# Side chains at the interface of a minibinder and a flavodoxin-like protein

The target is a flavodoxin-like domain-containing protein from Fusobacterium.

Target sequence: MKKSLIVYYSLSGLTKKVVDVLKKFTDADIYEIDLEKPYSRLTAYTIGLGHCKTGYEPIIRNDIDLSDYDKIFIGGPAWWFTYAPPIHSFIKKYDLSDKVIYPFGTATSNFGSYFERFTKECKAKEMKKPLKIFKSTFKNNLEDTVKAWLDEEYIK

Starting minibinder: QKPISDKELAKIAQKIADEVDDPEEFAKKIMETYKKYFPEKPLKSGKDIGKLLSKLSKEGLLVSQ

The two are predicted to dock like this:
């Protein structure tokens, strides 16, 4: 039987918190995107604007074999109203055309075009409804929000 | 009253980056801080912020650590 995988990138730690909850409920394997040239907070919030606008593909340092996975969660932070460049690199590097994709993301209040662009650019067998986590969700509702989404999209 | 230099703005940007969790929060604080130093010429949009950040980057003031 094929397994599930959680693919993510996190800089400030907010997306990592969502991954921890996903792991708790799914027991999926985890792949954290590791960059050859990491972002700092300053470069992500400044130079990262141009990277998001131009479709920059940072080099992923850690490799993975996807042949054992049929269901893949893919998520990261919203940077400059779209998905962060490490997520772009991942979906460009790997063939996802035979996978069911579970998109997720974190933002303070605005995802902008994150999931519209992600869905257009990620070639998948099936694209599930995205899990949109806002910073306010972390206070009280994170586990309930994630579980409700998994019940709707993943479990049935 | 004398406005601050691009070098001082870059130092403030570094300090703000260390205090916030994403670019949305960063943009809000940069706009707020810029208005303090340049009240007659506020940054009004993400386009204005992008122009400022591009200028600072071309001057080599937003270096990676």
């Amino acid at each position: 039987m094929k397994k599930s995988l959680i693919v993510y990138y996190s800089l400030s730690g907010l997306t990592k918190k969502v991954v921890d909850v996903l792991k708790k409920f799914t027991d999926a394997d985890i792949y954290e995107i590791d960059l050859e040239k990491p972002y700092s907070r300053l470069t992500a919030y400044t130079i990262g604007l141009g990277h998001c606008k131009t479709g920059y593909e940072p080099i992923i340092r850690n490799d993975i074999d996807l042949s054992d996975y049929d269901k893949i969660f893919i998520g990261g932070p919203a940077w400059w109203f779209t998905y962060a460049p490490p997520i772009h690199s991942f979906i460009k590097k790997y063939d996802l055309s035979d996978k069911v994709i579970y998109p997720f993301g974190t933002a303070t209040s605005n995802f902008g075009s994150y999931f519209e662009r992600f869905t257009k650019e990620c070639k998948a067998k099936e694209m599930k409804k995205p899990l949109k986590i806002f910073k306010s969700t972390f206070k009280n509702n994170l586990e309930d929000t994630v579980k409700a989404w998994l019940d709707e999209e993943y479990i049935k | 009253q004398k406005p601050i230099s691009d070098k001082e703005l870059a130092k403030i940007a570094q300090k703000i980056a260390d205090e916030v969790d994403d670019p949305e929060e960063f943009a809000k604080k940069i706009m707020e801080t810029y208005k303090k130093y340049f009240p007659e010429k506020p940054l009004k949009s993400g386009k204005d912020i992008g122009k400022l950040l591009s200028k600072l980057s071309k001057e080599g003031l937003l270096v990676s650590q």

Every structure and binding outcome here is a computed prediction, not a measurement.

## The loop before helix 2 and the face of helix 3

What happens when the binder's loop takes the mutation Asp22Pro?

Result: The variant is predicted to be severely damaging. Asp22 hydrogen-bonds to target Thr108 and, through its backbone, to target Tyr45, whereas the proline variant cannot be placed reliably on the target. Proline has no backbone NH and restricts the chain's shape, either of which could disrupt this loop. The starting design remains the incumbent, the best so far.

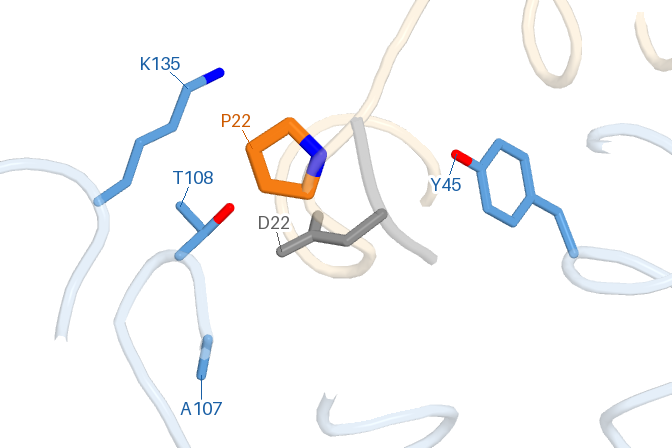
Asp22Pro laid onto the earlier pose near target Tyr45 and Thr108, with the old side chain gray, the new one orange and target residues blue. In every panel, a dashed line is a polar contact in that particular model; the text goes by what most predictions agree on, which may be fewer bonds.

How does Leu53Phe, in the binder's helix 3, fare?

Result: It is expected to enhance affinity and becomes the incumbent. Both side chains rest against target Thr46. Binder Ile49 now meets target Trp80, although binder Val20 loses its hydrogen bond to Tyr45 and binder Leu62 leaves Thr46. The larger ring may seat the helix more snugly.

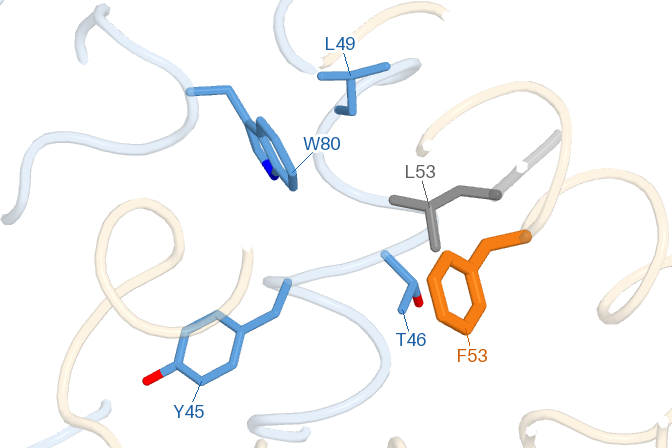
Leu53Phe beside target Tyr45, Thr46, Leu49 and Trp80.

Back in the loop, what does Asp22Arg do?

Result: The modelled interaction gets weaker. Arginine keeps the backbone bond to target Tyr45 but trades the bonds with target Thr108 for one with Thr106. Binder Glu24 also loses its hydrogen bonds to target Ser109, suggesting that the long, positive side chain unsettles its neighbours.

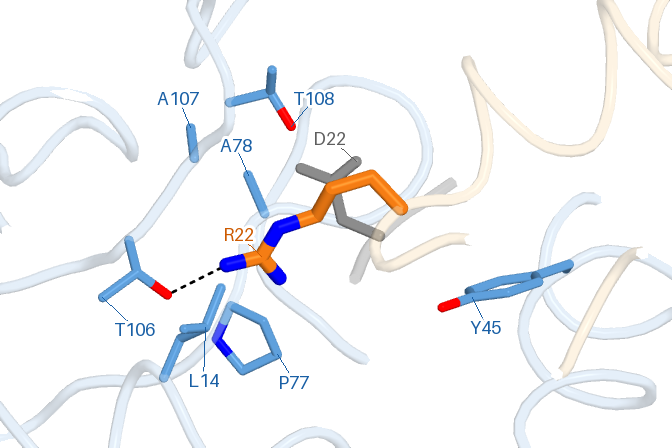
Asp22Arg among target Tyr45, Thr106 and Thr108.

What about Gln14His/Asp21Ser, which changes helix 1 and the loop together?

Result: The pair is predicted to destabilize the complex. Histidine lies against target Leu42, as glutamine does. Serine, however, gives up Asp21's salt bridge to target Lys135, its contact with Leu14 and its backbone bonds to Ser12 and Tyr45. That makes position 21 the likelier cause, though neither mutation is tested alone.

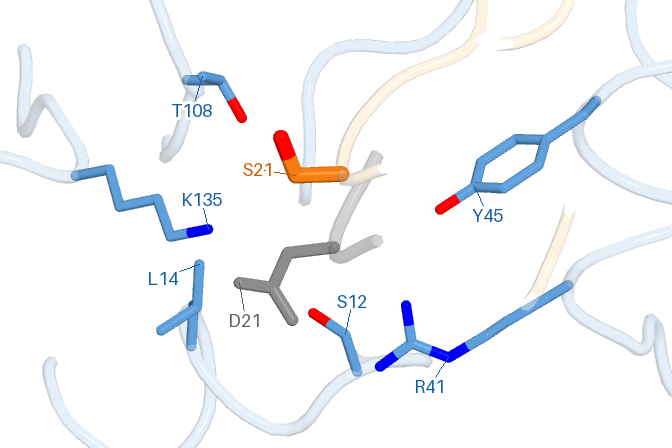
Asp21Ser with target Ser12, Leu14, Tyr45 and Lys135.

How does the loop respond to Asp22Asn, which keeps the shape and removes the charge?

Result: The mutation is expected to reduce affinity. Asparagine still hydrogen-bonds to the side chain of target Thr108, but no longer to its backbone. Binder Asp21 and Glu24 also lose bonds, to target Ser12 and Ser109 respectively. Swapping an acceptor oxygen for a donor NH2 may disturb this polar network.

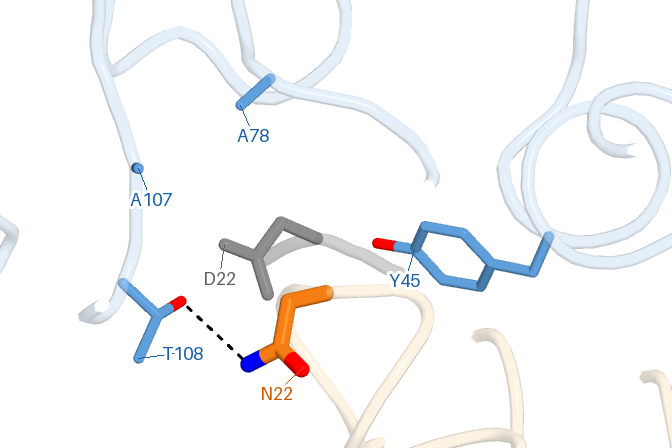
Asp22Asn near target Tyr45 and Thr108.

## Around the target's Tyr45 and Trp80

What comes of Ala17Leu/Val20Ala, in helix 1 and the loop that follows?

Result: The variant is predicted to be damaging. Leu17 touches the same target residues as alanine (Arg41, Leu42 and Tyr45), while Ala20 loses valine's packing against Tyr45 and gains a backbone bond to it. Binder Gln14 also parts from Leu42. Crowding at 17 or lost nonpolar surface at 20 could be responsible.

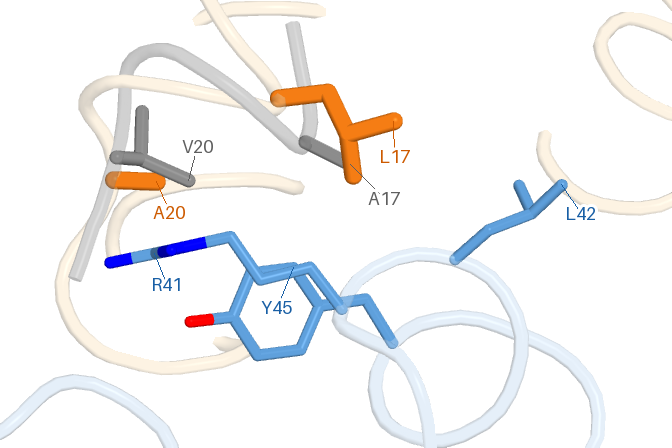
Ala17Leu/Val20Ala beside target Arg41, Leu42 and Tyr45.

How does helix 2 take Pro23Met/Phe26Leu?

Result: The modelled interaction gets much weaker. In the incumbent, Pro23 nestles against target Tyr45, Trp79 and Trp80, and Phe26 covers target Tyr45 and Thr46. With both replaced, no dependable bound arrangement emerges. Flexible chains may fit this aromatic patch less well than the two rings, but their effects cannot be separated.

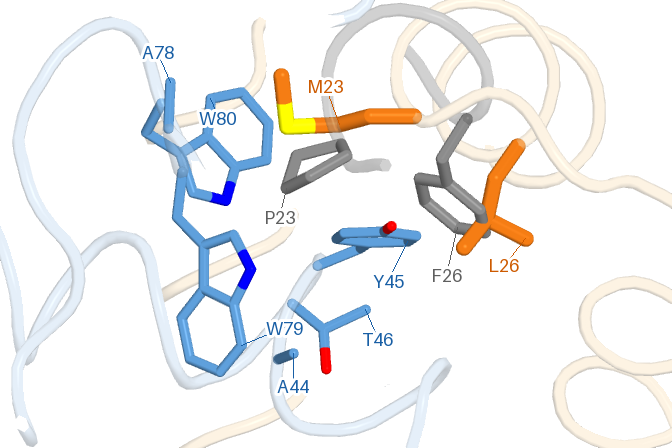
Pro23Met/Phe26Leu with target Tyr45, Thr46, Trp79 and Trp80.

And Pro23Thr/Val63Lys, pairing helix 2 with the C-terminal tail?

Result: This variant is predicted to stabilize the complex, and both mutations carry forward. Thr23 retains proline's three aromatic partners and adds a hydrogen bond to the backbone of target Trp80. Lys63 only grazes target Ser40, Leu42 and Thr43, though its neighbour Leu62 regains contact with target Thr46. The new bond is an appealing explanation, but either mutation may contribute.

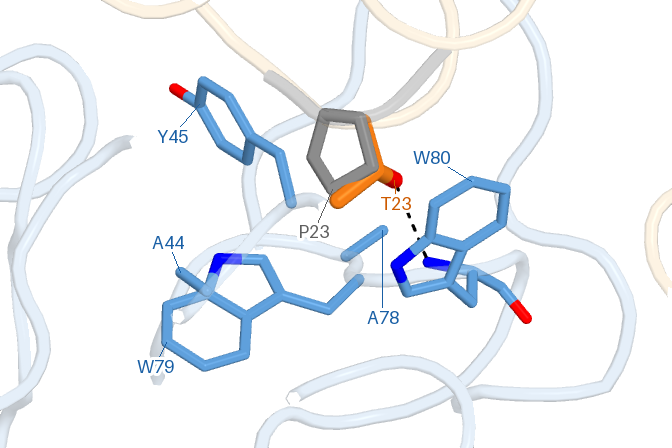
Pro23Thr against target Tyr45, Trp79 and Trp80.

What does Ile49Arg/Gly50Ser do in helix 3?

Result: It is expected to reduce affinity sharply. Binder Ile49 lies against target Leu49 and Trp80, whereas arginine finds no lasting partner. Ser50, like glycine, just brushes target Leu49, and binder Leu62 loses contact with target Leu42 and Thr46. A charge facing this nonpolar patch is a plausible problem, although the serine may share the blame.

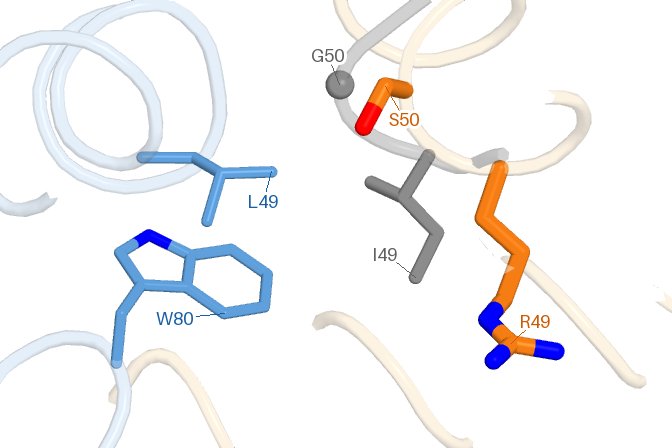
Ile49Arg/Gly50Ser opposite target Leu49 and Trp80.

What follows from Asp22Ser/Gly46Leu, in the loop and helix 3?

Result: The combination is predicted to be advantageous and becomes the incumbent. Leu46 reaches target Trp80 and Phe81, which glycine does not, and binder Phe53 adds contacts with target Leu49 and Trp80. Ser22 keeps bonds to target Tyr45 and Thr108 but, like asparagine, lacks the one to Thr108's backbone. The added packing may outweigh a cost in the loop, so serine itself is not shown to help.

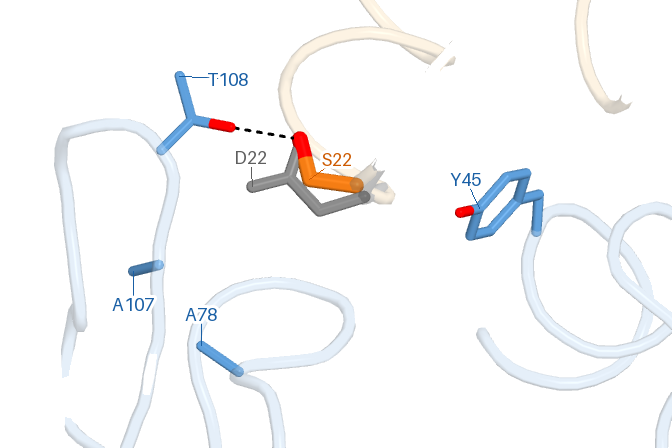
Asp22Ser near target Tyr45 and Thr108.

How does Phe26Trp/Phe53Asp affect the interface?

Result: It is predicted to destabilize the complex greatly. Trp26 keeps target Tyr45 but loses Thr46, and Asp53 retains only a faint touch on Thr46 in place of phenylalanine's broad packing. The binder shifts, and its Asp21 loses the salt bridge to target Lys135. Aspartate is costly to bury and probably suits this surface poorly, though the bulkier tryptophan may matter too.

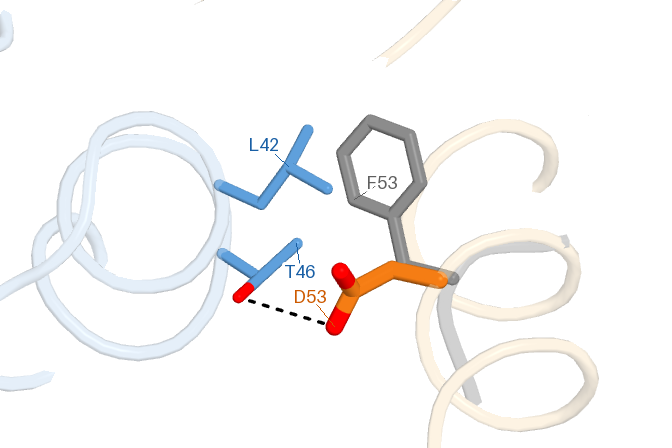
Phe53Asp near target Leu42 and Thr46, with the old binder laid onto the new pose.

## Polar contacts and the packing that flanks them

What is the effect of Glu25Asn in helix 2?

Result: The modelled interaction weakens. Glu25 rests on target Thr108, hydrogen-bonds to it and forms a salt bridge with target Lys135. The shorter, neutral asparagine scarcely reaches Thr108, and binder Glu24 loses its bond to the backbone of target Asn110. Both length and charge appear useful here.

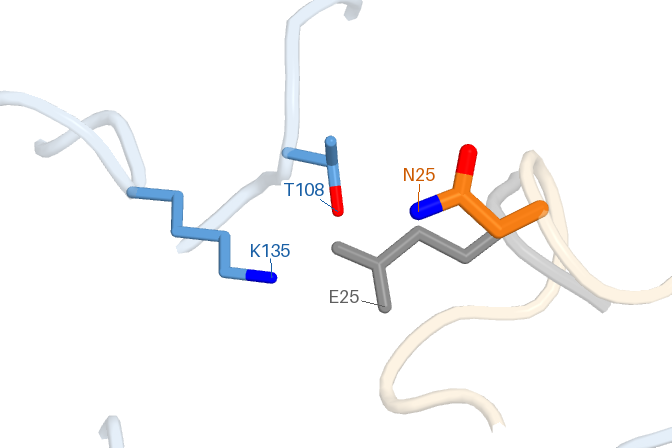
Glu25Asn with target Thr108 and Lys135.

What happens with Ser57Glu/Lys63Arg, toward the binder's C-terminus?

Result: The pair is predicted to be tolerated, with essentially no change, so the incumbent stays. Glu57 settles against target Ile47, which serine only skims, while Arg63 remains as marginal as lysine, just brushing target Thr43. An extra contact does not necessarily bring a predicted gain.

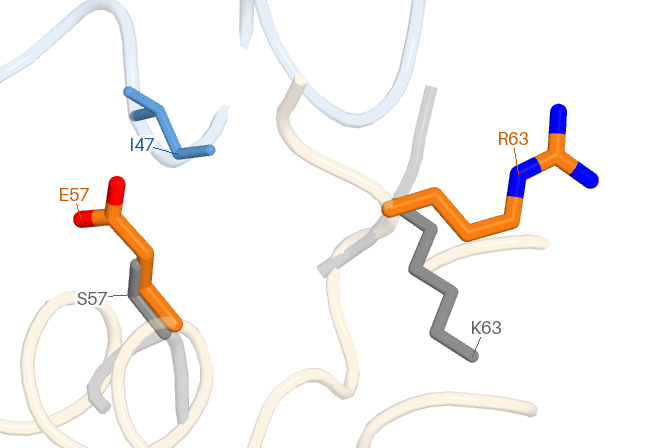
Ser57Glu/Lys63Arg with target Ile47.

How does helix 1 respond to Ala17Ile?

Result: The mutation is expected to reduce affinity. Isoleucine keeps alanine's contacts with target Arg41, Leu42 and Tyr45 and adds a backbone bond to Arg41. However, binder Asp21 loses its salt bridge to Arg41, and binder Glu25 its hydrogen bond to target Thr108. Binder Gln14 leaves Leu42, as it does in the Leu17 variant, suggesting that bulk here displaces other contacts.

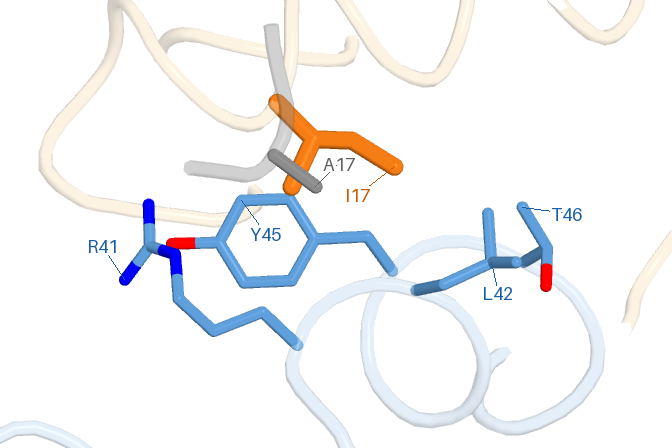
Ala17Ile beside target Arg41, Leu42 and Tyr45.

What about Glu25Phe/Phe53Tyr?

Result: The variant is predicted to be highly damaging. Tyr53 preserves the ring's contacts with target Thr46, Leu49 and Trp80, but Phe25 hardly meets target Thr108 and cannot form the salt bridge with Lys135. Binder Ser22 and Glu24 lose hydrogen bonds as well. The contacts point to position 25, without excluding a cost from the tyrosine hydroxyl.

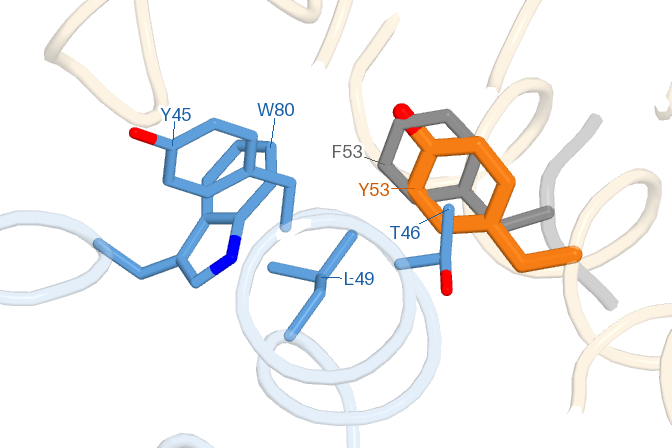
Phe53Tyr beside target Thr46, Leu49 and Trp80.

How do the conservative swaps Glu24Gln/Leu46Ile fare?

Result: Together they are predicted to destabilize the complex. Gln24 still hydrogen-bonds to target Ser109 but loses the backbone of Asn110, and binder Glu25 lets go of target Thr108. Ile46 keeps target Trp80 and Phe81 and adds target Leu49. The losses cluster around position 24, hinting that a carboxylate suits this target loop better than an amide, though the mutation is not isolated.

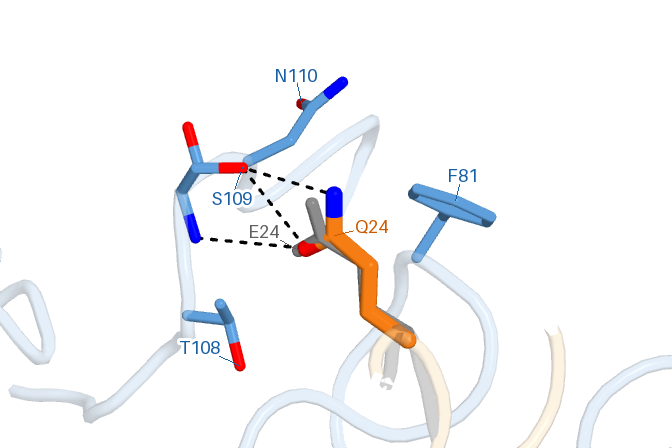
Glu24Gln near target Thr108, Ser109 and Asn110.

What does Asp21Ala/Glu25Ile do?

Result: The modelled interaction gets weaker. Asp21 forms salt bridges with target Arg41 and Lys135, and Glu25 shares that lysine. Ala21 makes only glancing contact with target Arg41 and Tyr45, and Ile25 has no consistent partner. Leaving the target's positive charges without these acids is the likely cost.

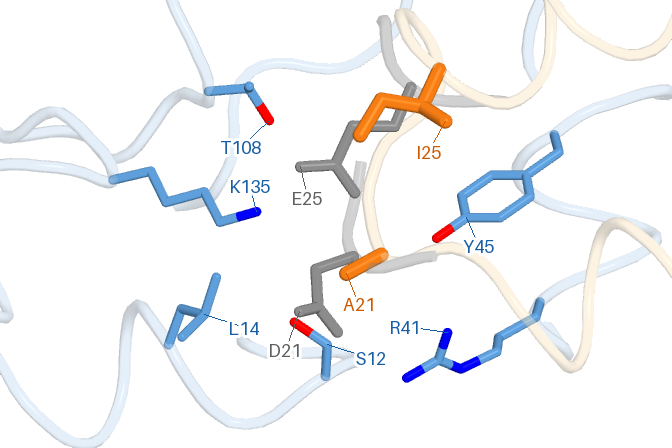
Asp21Ala/Glu25Ile among target Arg41, Tyr45, Thr108 and Lys135.

What comes of Glu25Phe/Ile49Val?

Result: The pair is expected to reduce affinity substantially. Phe25 makes no sustained contact in place of glutamate's bonds to target Thr108 and Lys135, and binder Asp21 loses its salt bridge to target Arg41. Binder Ile49 only skims target Leu49 and Trp80 in this incumbent, and valine skims just the leucine. Both Phe25 variants fare badly, which casts suspicion on that residue, although each carries a second mutation.

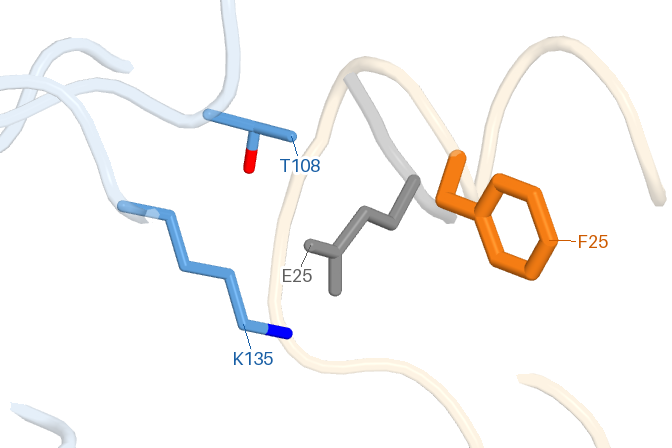
Glu25Phe with target Thr108 and Lys135.

And what does Ile49Leu do in helix 3?

Result: The modelled interaction gets stronger, making this variant the incumbent. Where isoleucine makes only light contact, the binder's new leucine sits against target Trp80. The two side chains are the same size, so moving the branch farther from the backbone probably improves the fit to the ring.

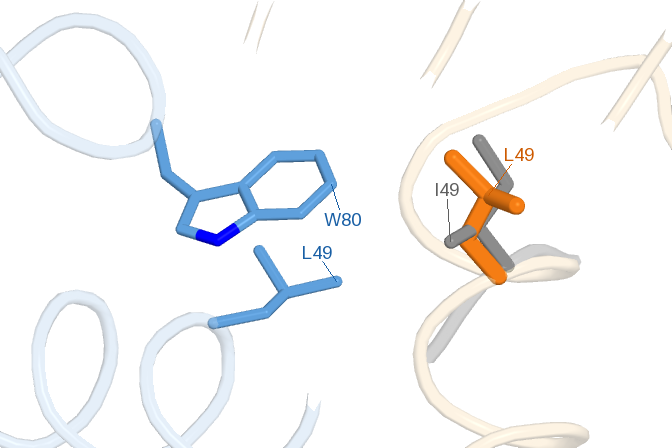
Binder mutation Ile49Leu opposite target Leu49 and Trp80.

## The interface as a whole

The best design overall carries Asp22Ser/Pro23Thr/Gly46Leu/Ile49Leu/Leu53Phe/Val63Lys. It is predicted to bind far better than the start, with a confidently modelled interface.

Final sequence: QKPISDKELAKIAQKIADEVDSTEEFAKKIMETYKKYFPEKPLKSLKDLGKLFSKLSKEGLLKSQ

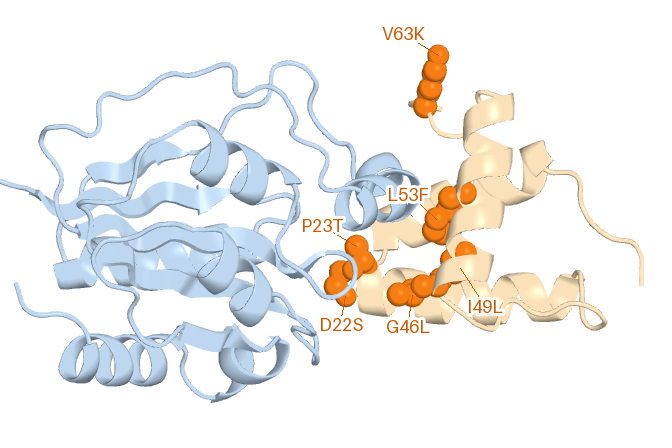
The final complex, with the target pale blue, the binder pale orange and side chains that differ from the start as orange spheres.

The predictions favor a binder that combines nonpolar packing with a short, acidic hydrogen-bonding stretch. On helix 3, Leu46, Leu49 and Phe53 gather around target Trp80, the last two supported by single mutations. Binder Val20 and Phe26 cover target Tyr45, while a compact threonine at 23 fits the aromatic patch and bonds to Trp80's backbone.

On the polar side, the models prefer acids at binder positions 21, 24 and 25. Aspartate at 21 pairs with target Arg41 and Lys135, glutamate at 24 bonds to Ser109 and Asn110, and glutamate at 25 reaches Thr108 and Lys135. Position 22 suits a small partner for Thr108, either aspartate or, alongside Leu46, serine. Position 17 does best as alanine, while 57 and 63 appear more permissive.

The predictions argue against proline, arginine or asparagine in place of Asp22, bulk at 17, and removal of the acids at 21, 24 and 25. Judging from paired mutations, charged side chains at 49 and 53, which face the target's nonpolar patch, are also best avoided.